The target is the bacterial large ribosomal subunit protein uL29.

Target sequence: MKMHEINELSLDELKLQLEDTKEELANLRYQKALGQLNNPLRLRIVRREIARLNTVFHEYEIGIRKRPGEVQEEK

Starting antibody Fv, numbered sequentially along VH and along VL: VH: EVQLVESGGGLVQPGRSLRLSCAASGFTVSSYGMHWARQVPGKGLEWVSGISPDEGITEYADSVKGRFAMSRDNAKNSLYLEMNSLRTEDTALYYCAKARPTLIADRFGGMDVWGQGTTVTVSS VL: DIQMTQSPSSLSASVGDRVTITCRASQSIKGYLSWYQQKPGKAPKLLINSATSLQSGVPPWFSGSGSGTDFTLTISSLQPEDFATYYCQQYKNTPLTFGQGTKVEIK

Structure prediction before any mutation:
Amino acid sequence: MKMHEINELSLDELKLQLEDTKEELANLRYQKALGQLNNPLRLRIVRREIARLNTVFHEYEIGIRKRPGEVQEEK
Amino acid sequence: EVQLVESGGGLVQPGRSLRLSCAASGFTVSSYGMHWARQVPGKGLEWVSGISPDEGITEYADSVKGRFAMSRDNAKNSLYLEMNSLRTEDTALYYCAKARPTLIADRFGGMDVWGQGTTVTVSS
Amino acid sequence: DIQMTQSPSSLSASVGDRVTITCRASQSIKGYLSWYQQKPGKAPKLLINSATSLQSGVPPWFSGSGSGTDFTLTISSLQPEDFATYYCQQYKNTPLTFGQGTKVEIK
Repeated sequence: MKMHEINELSLDELKLQLEDTKEELANLRYQKALGQLNNPLRLRIVRREIARLNTVFHEYEIGIRKRPGEVQEEK
Repeated sequence: EVQLVESGGGLVQPGRSLRLSCAASGFTVSSYGMHWARQVPGKGLEWVSGISPDEGITEYADSVKGRFAMSRDNAKNSLYLEMNSLRTEDTALYYCAKARPTLIADRFGGMDVWGQGTTVTVSS
Repeated sequence: DIQMTQSPSSLSASVGDRVTITCRASQSIKGYLSWYQQKPGKAPKLLINSATSLQSGVPPWFSGSGSGTDFTLTISSLQPEDFATYYCQQYKNTPLTFGQGTKVEIK
């Protein structure tokens, strides 16, 4: 997902996809532990996207990223 | 403005072929999941096919698998649906639609922009 | 394949009524559900994505709820422009599937 596409999504849409992708990561890790992982590239892609979204959520927490349509109050 | 315009519908005999086109403007088609859906007049909506962003992985409804081929031309910012071995039950209004962005590129989102549709009639 | 069952298939209501449409999936789709409005002769319009996310330009008297298998579209106060057919759609797994639709008519 590209950065401008992240800005198109609502918080509800982002949270749903993040939590579902974390479940996929857990399943892929379980498959790898059993020696049954068919697609190691998928594991790398999923880890990368989760890390990116965690960074985006952290940026919202510390105020350096503004949500679409959000009005930021002046200090 | 984001827009989708379908074309290429018409009247064809069973067993023949037809190619639908969908011209997109206001966004890059390869950046989003894209879909074909259809609707028989007076009936509900049916998903036909989808193409994933970037890689262009295609998926099809069972009713059209092996007969229809969906493709994308990034230079023309357009989608195509090649419809082969057409049957009378393929008669419908065909829509193309843009999906909302997804975290993982091989997933499909909800369809946030639709064209006005193009009519395909398959009749003897 | 995931089956989507809407209820009711049709209803009659008056302006100002609270209208509730339900959609049931044959297996969990988590929150991967969209609601569409379609008026005669027009393309479908996305109202709600991810079960609860109201799309830009959609009136505030529409809302969506639910997760897993049971979902609800609520029109809290029906307006004259809301007489239409409504569809749910799952996008958790291919093939993507729609409910059969719910026609909302003026009483």

All structures here are modelled, and every statement about binding is a prediction from the computed interface rather than a measurement.

## Trial 1

VH Leu103Lys with VL Ser50Ile is predicted to leave the stability of the complex about the same, so the starting design remains the parent sequence. VH Leu103, in CDR-H3, lies against target Met1, Gln17, Thr21, Glu49 and Leu53. Lysine keeps only the Met1 packing and the backbone hydrogen bond to Gln17, and forms a salt bridge with target Glu24 near the like-charged Arg42. VL Ile50 reaches beyond target Glu13 to Asp12 and Leu16, so gains and losses may cancel.

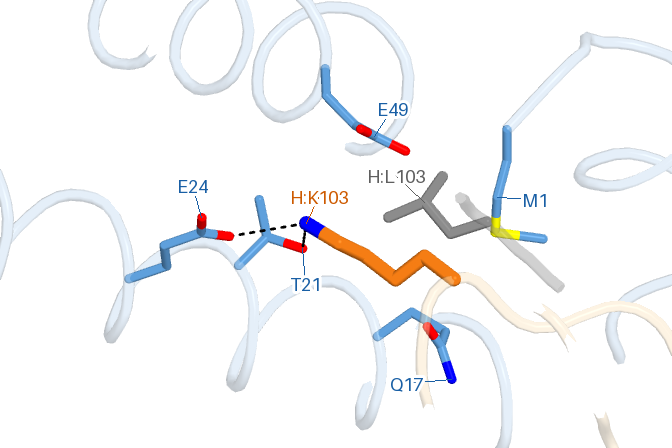
VH Leu103Lys, with the old side chain in gray overlaid on the new pose, the new one in orange, and target Met1, Gln17, Thr21, Glu24 and Glu49 in blue. Throughout, dashed lines are the polar contacts of just the one model drawn; the text goes by what most predictions agree on, which may be fewer bonds.

## Trial 2

VL Tyr32Trp, in CDR-L1, is predicted to destabilize the complex and is dropped. Tryptophan still covers target Leu16 and Asp20 and adds Gln17, but the hydrogen bond to Asp20 disappears. VH Arg107 also loses its salt bridge to target Glu24, suggesting that the larger ring disturbs nearby polar contacts.

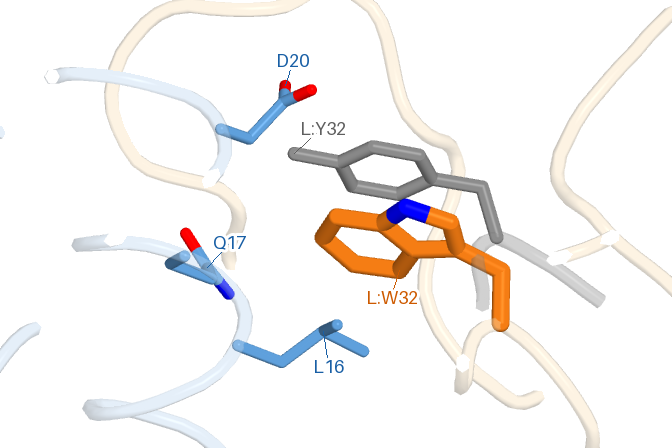
VL Tyr32Trp beside target Leu16, Gln17 and Asp20.

## Trial 3

Combining VH Ser31Tyr, VH Arg100Tyr and VL Gly31Leu has little predicted effect on stability, and the parent sequence stands. VH Arg100 pairs with target Glu13 and hydrogen-bonds to the Glu8 backbone, whereas tyrosine simply rests on target Leu9. New hydrogen bonds from VL Ser50 and VL Tyr91 to Glu13 may compensate. VL Leu31 settles against target Leu16, while VH Tyr31 stays peripheral.

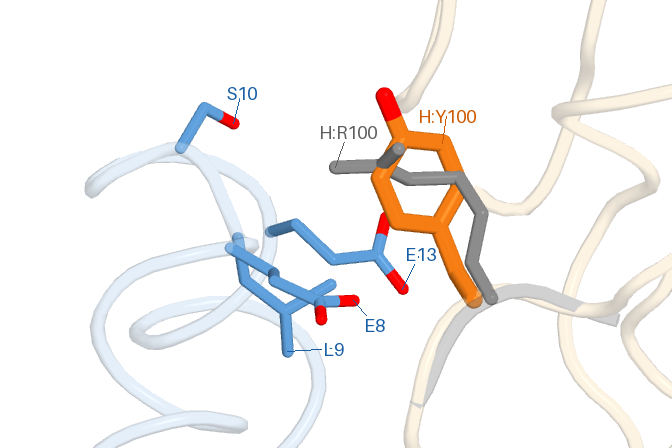
VH Arg100Tyr with target Glu8, Leu9, Ser10 and Glu13.

## Trial 4

VH Arg100Phe, VH Ile104Val and VL Tyr32Ser are together predicted to be neutral and are not kept. Phenylalanine trades arginine's polar bonds for packing against target Leu9 and Glu13. Valine leaves target Thr21 and Val46 for Arg42, and serine only grazes target Leu16 and Asp20. VL Ser50 and VL Tyr91 again bond to Glu13, which may offset these losses.

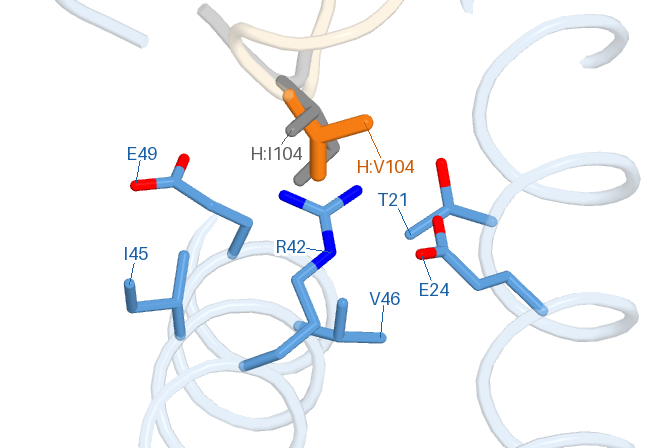
VH Ile104Val among target Thr21, Glu24, Arg42, Ile45, Val46 and Glu49.

## Trial 5

With VH Leu103Phe, predicted stability hardly moves, and the parent sequence is retained. The ring keeps target Met1 and Leu53 and reaches Ile6, but gives up packing against Gln17, Thr21 and Glu49. Next door, VH Ile104 shifts from target Thr21, Val46 and Glu49 to Gln17 and Asp20. The extra bulk seems only to redistribute contact.

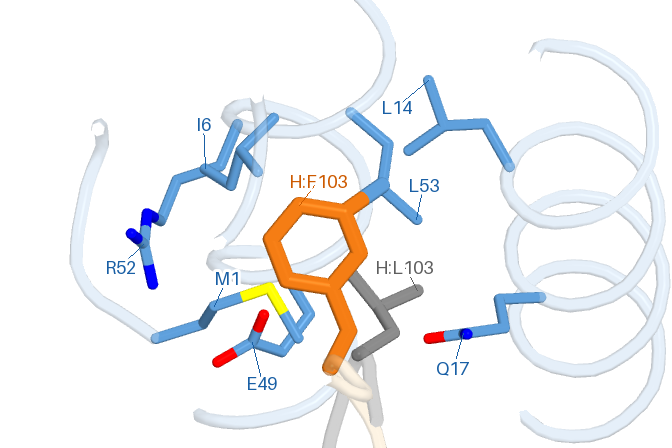
VH Leu103Phe with target Met1, Ile6, Leu14, Gln17, Glu49, Arg52 and Leu53.

## Trial 6

VH Tyr32Arg with VH Ile104Leu is predicted to stabilize the complex, and both mutations enter the parent sequence. In CDR-H1, tyrosine contacts and hydrogen-bonds to target Glu8, while arginine forms salt bridges with both Glu5 and Glu8, about a helical turn apart. VH Leu104 keeps isoleucine's partners, target Thr21, Val46 and Glu49. Charge pairing is a plausible explanation, but neither mutation is tested alone.

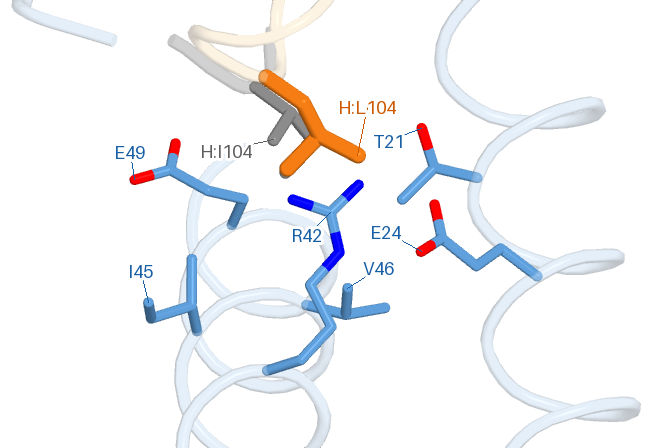
VH Ile104Leu among target Thr21, Glu24, Arg42, Ile45, Val46 and Glu49.

## Trial 7

On its own, VH Leu103Ile is predicted to destabilize the complex, so leucine stays. Isoleucine loses target Thr21 but holds the other contacts, and VH Leu104 moves from target Val46 and Glu49 to Asp20. Branching closer to the backbone may displace the neighbouring residue in this version of the loop.

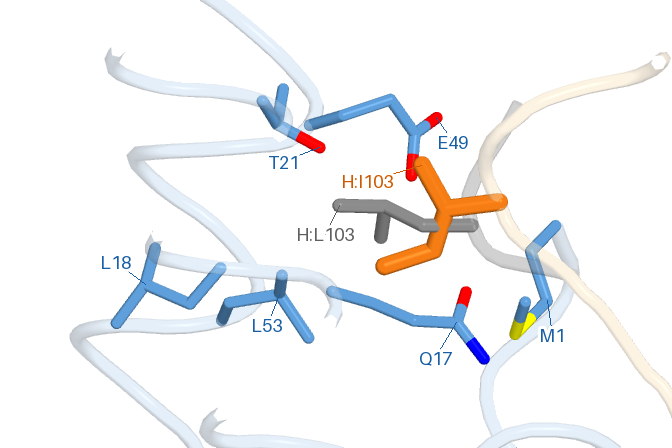
VH Leu103Ile with target Met1, Gln17, Leu18, Thr21, Glu49 and Leu53.

## Trial 8

VH Arg100Gly, VH Arg107Gly and VL Tyr32Trp are predicted to destabilize the complex severely and are discarded. The glycines remove side chains that pair with target Glu13, Asp20 and Glu24, and tryptophan lacks the hydroxyl that bonds to Asp20. The antibody cannot be placed reliably, so its new contacts are unknown. Lost charge pairing and a looser CDR-H3 could both contribute.

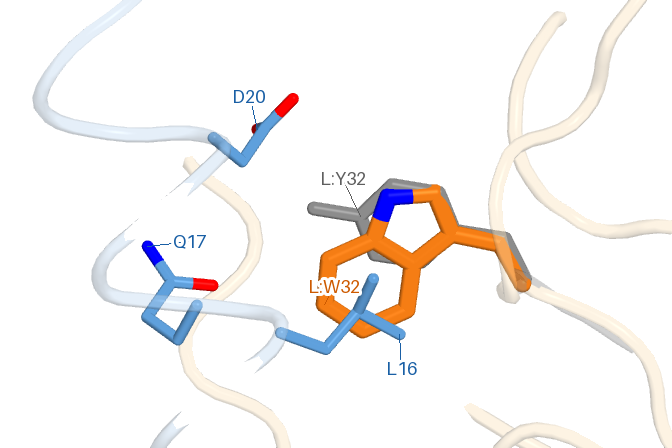
VL Tyr32Trp near target Leu16, Gln17 and Asp20.

## Trial 9

For VH Arg32Leu, VH Pro101Gly and VL Gly31Leu, the prediction is a strongly destabilized complex, leaving the parent sequence unchanged. Leucine cannot replace arginine's salt bridges to target Glu5 and Glu8, and glycine removes a rigid ring that sits against the same residues. Weakening this patch may explain the result, although the pose is too uncertain to show new contacts.

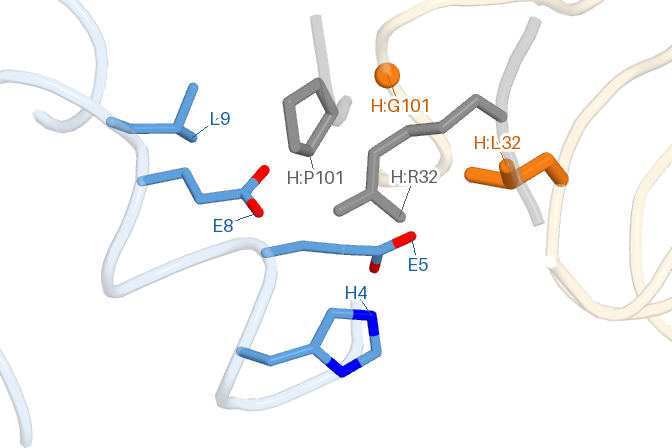
VH Pro101Gly and VH Arg32Leu with target His4, Glu5, Glu8 and Leu9.

## Trial 10

VH Thr102Val is predicted to stabilize the complex and is carried forward. Both side chains only brush target Met1 and Gln17, so their own contacts do not explain the gain. The backbone of VH Pro101 gains a hydrogen bond to target Gln17, suggesting that replacing a hydroxyl with a methyl helps seat CDR-H3.

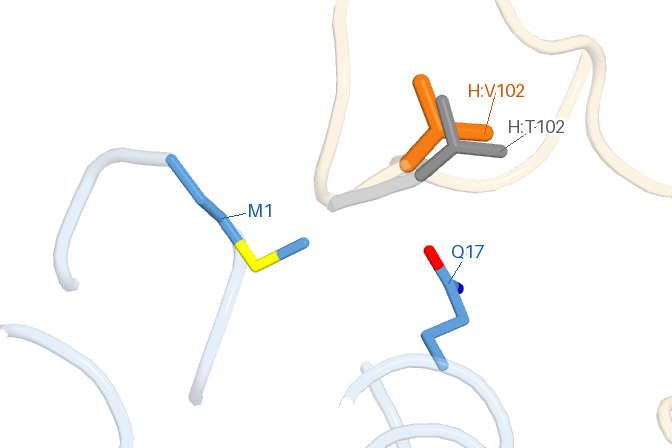
VH Thr102Val beside target Met1 and Gln17.

## Trial 11

Pairing VH Leu103Ala with VL Ser53Met is predicted to destabilize the complex greatly, and neither is kept. Alanine retains the backbone bond to target Gln17 and contact with Glu49, but falls short of Met1, Thr21 and Leu53. In CDR-L2, methionine leans on target Ser10 in place of serine's hydrogen bonds to Ser10 and Glu13. Both the lost hydrophobic burial and the lost polar bonds may matter.

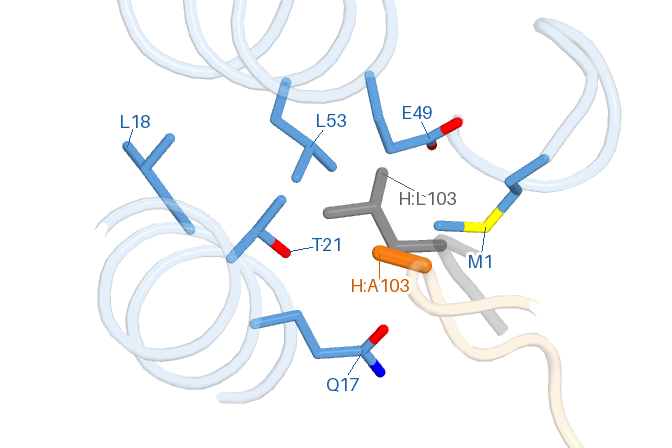
VH Leu103Ala with target Met1, Gln17, Leu18, Thr21, Glu49 and Leu53.

## Trial 12

Together, VH Ser52Thr, VH Ala99Gly and VH Leu103Ile are predicted to stabilize the complex, and all join the parent sequence. VH positions 52 and 99 make no lasting target contact before or after. Isoleucine exchanges target Thr21 for the more hydrophobic Leu18, while VH Leu104 loses target Glu49 but keeps Val46. The contrast with trial 7 suggests that context matters: VH Gly99, VH Thr52 or the inherited VH Val102 may help isoleucine fit.

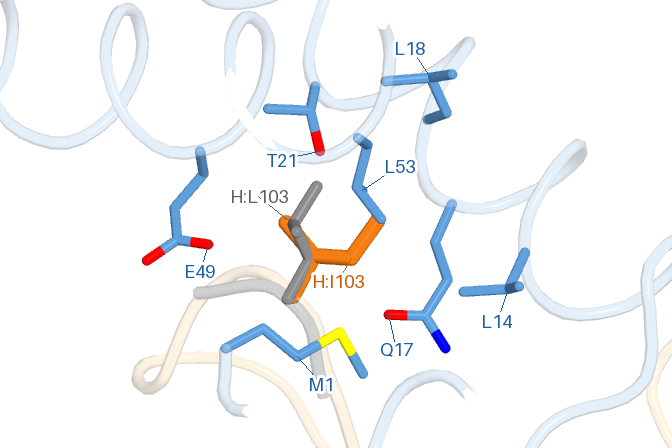
VH Leu103Ile among target Met1, Leu14, Gln17, Leu18, Thr21, Glu49 and Leu53.

## Trial 13

VH Arg100Gln, VH Leu104Val and VL Ser53Asp are predicted to destabilize the complex sharply, so the parent sequence stays. Glutamine keeps target Leu9 but loses the bonds to Glu8 and Glu13, and valine leaves target Thr21 and Val46 for Arg42. Aspartate loses serine's bond to target Glu13 and puts a negative charge beside Asp12. Similar VH changes are tolerated in trial 4, which makes this repulsion a likely, though unproven, contributor.

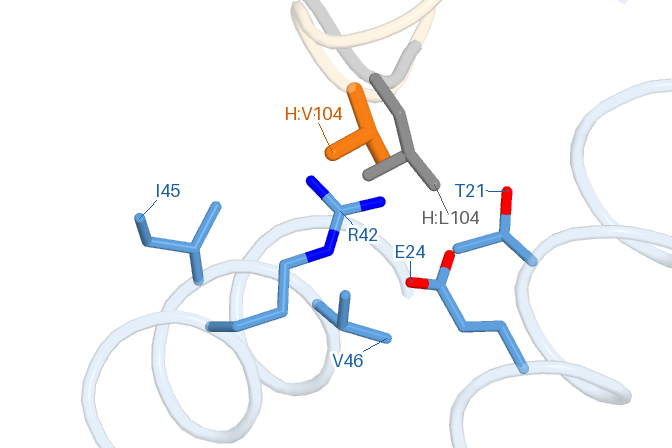
VH Leu104Val with target Thr21, Glu24, Arg42, Ile45 and Val46.

## Trial 14

VH Pro101His with VL Thr52Asn brings a large predicted destabilization and is set aside. Proline fits against target Glu5, Glu8 and Leu9 and bonds through its backbone to Gln17, while threonine hydrogen-bonds to target Asp12. No dependable pose emerges for the mutant. Histidine may crowd the site or alter the loop's shape, but its effect cannot be separated from asparagine's.

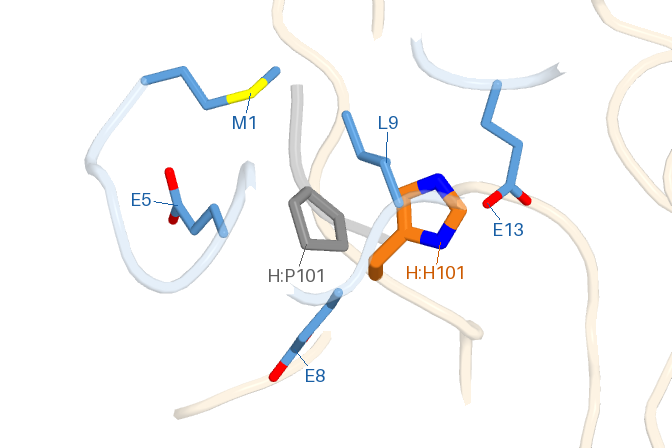
VH Pro101His near target Met1, Glu5, Glu8, Leu9 and Glu13.

## Trial 15

VH Arg32Asn, VL Gly31Trp and VL Tyr32Thr leave predicted stability essentially unchanged and are not adopted. Asparagine loses the salt bridges to target Glu5 and Glu8, and threonine loses tyrosine's hold on target Leu16 and Asp20. Tryptophan, however, covers Leu16, Gln17 and Asp20 from a position that scarcely reached the target, and may make up the difference.

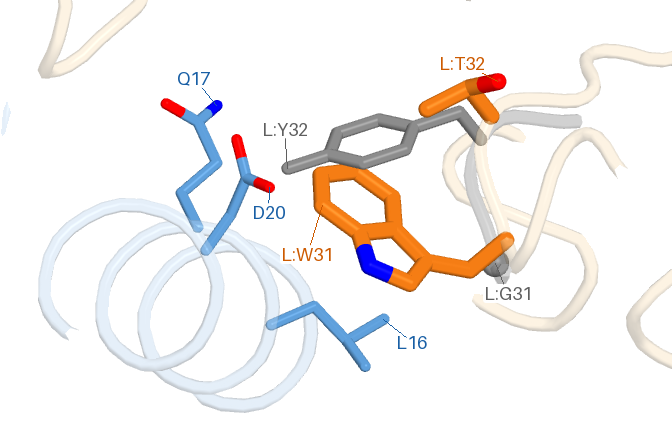
VL Gly31Trp and VL Tyr32Thr beside target Leu16, Gln17 and Asp20.

## Trial 16

VH Ser31Ala is predicted neither to stabilize nor to destabilize the complex, and serine is retained. Either residue only skims target Glu5, so the hydroxyl appears to contribute little.

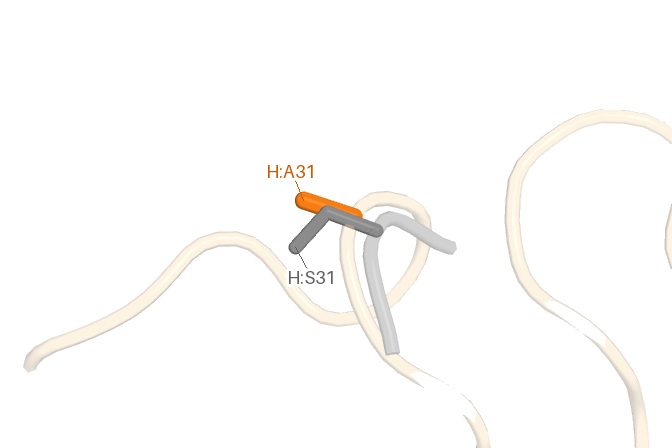
VH Ser31Ala, with no target residue close enough to be drawn.

## The final design and what the target favors

The best design is the parent sequence from trial 12, predicted to form a far more stable complex than the starting antibody, with a confidently modelled interface. Its VH carries Tyr32Arg, Ser52Thr, Ala99Gly, Thr102Val, Leu103Ile and Ile104Leu, and its VL is unchanged.

Final sequence: VH: EVQLVESGGGLVQPGRSLRLSCAASGFTVSSRGMHWARQVPGKGLEWVSGITPDEGITEYADSVKGRFAMSRDNAKNSLYLEMNSLRTEDTALYYCAKGRPVILADRFGGMDVWGQGTTVTVSS VL: DIQMTQSPSSLSASVGDRVTITCRASQSIKGYLSWYQQKPGKAPKLLINSATSLQSGVPPWFSGSGSGTDFTLTISSLQPEDFATYYCQQYKNTPLTFGQGTKVEIK

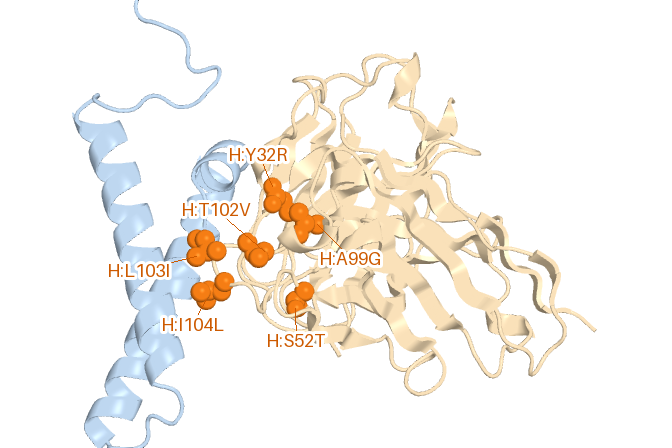
The whole final complex, with the target in pale blue, the antibody in pale orange and the side chains that differ from the start as orange spheres.

The predictions favor a hydrophobic CDR-H3 tip set against the target's helices. VH position 103 suits a side chain large enough to reach target Met1 and Leu53, with the choice between leucine and isoleucine apparently depending on the surrounding sequence. VH Leu104 covers target Thr21 and Val46. Valine is preferred to threonine at VH 102, between VH Pro101 and VH Ile103, whose backbones both bond to target Gln17.

Around this tip, they favor positive charge facing a mostly acidic surface. VH Arg32 pairs with target Glu5 and Glu8, VH Lys98 with Glu8, VH Arg100 with Glu13, VH Arg107 with Glu24, and VL Lys30 with Asp20 and Glu23. VH Asp106 meets the target's basic Arg42. The arginines at VH 32 and 100 can be replaced in combinations that add other contacts. In VL, the favored arrangement has Tyr32 over target Leu16 and Asp20, with small polar residues at VL 49, 52 and 53 bonding to target Ser10, Asp12 and Glu13.

The predictions argue against tryptophan at VL 32. On the evidence of combined mutations only, they also disfavor replacing VH Pro101, shrinking VH 103 to alanine, changing both CDR-H3 arginines to glycine, and putting aspartate or methionine at VL 53.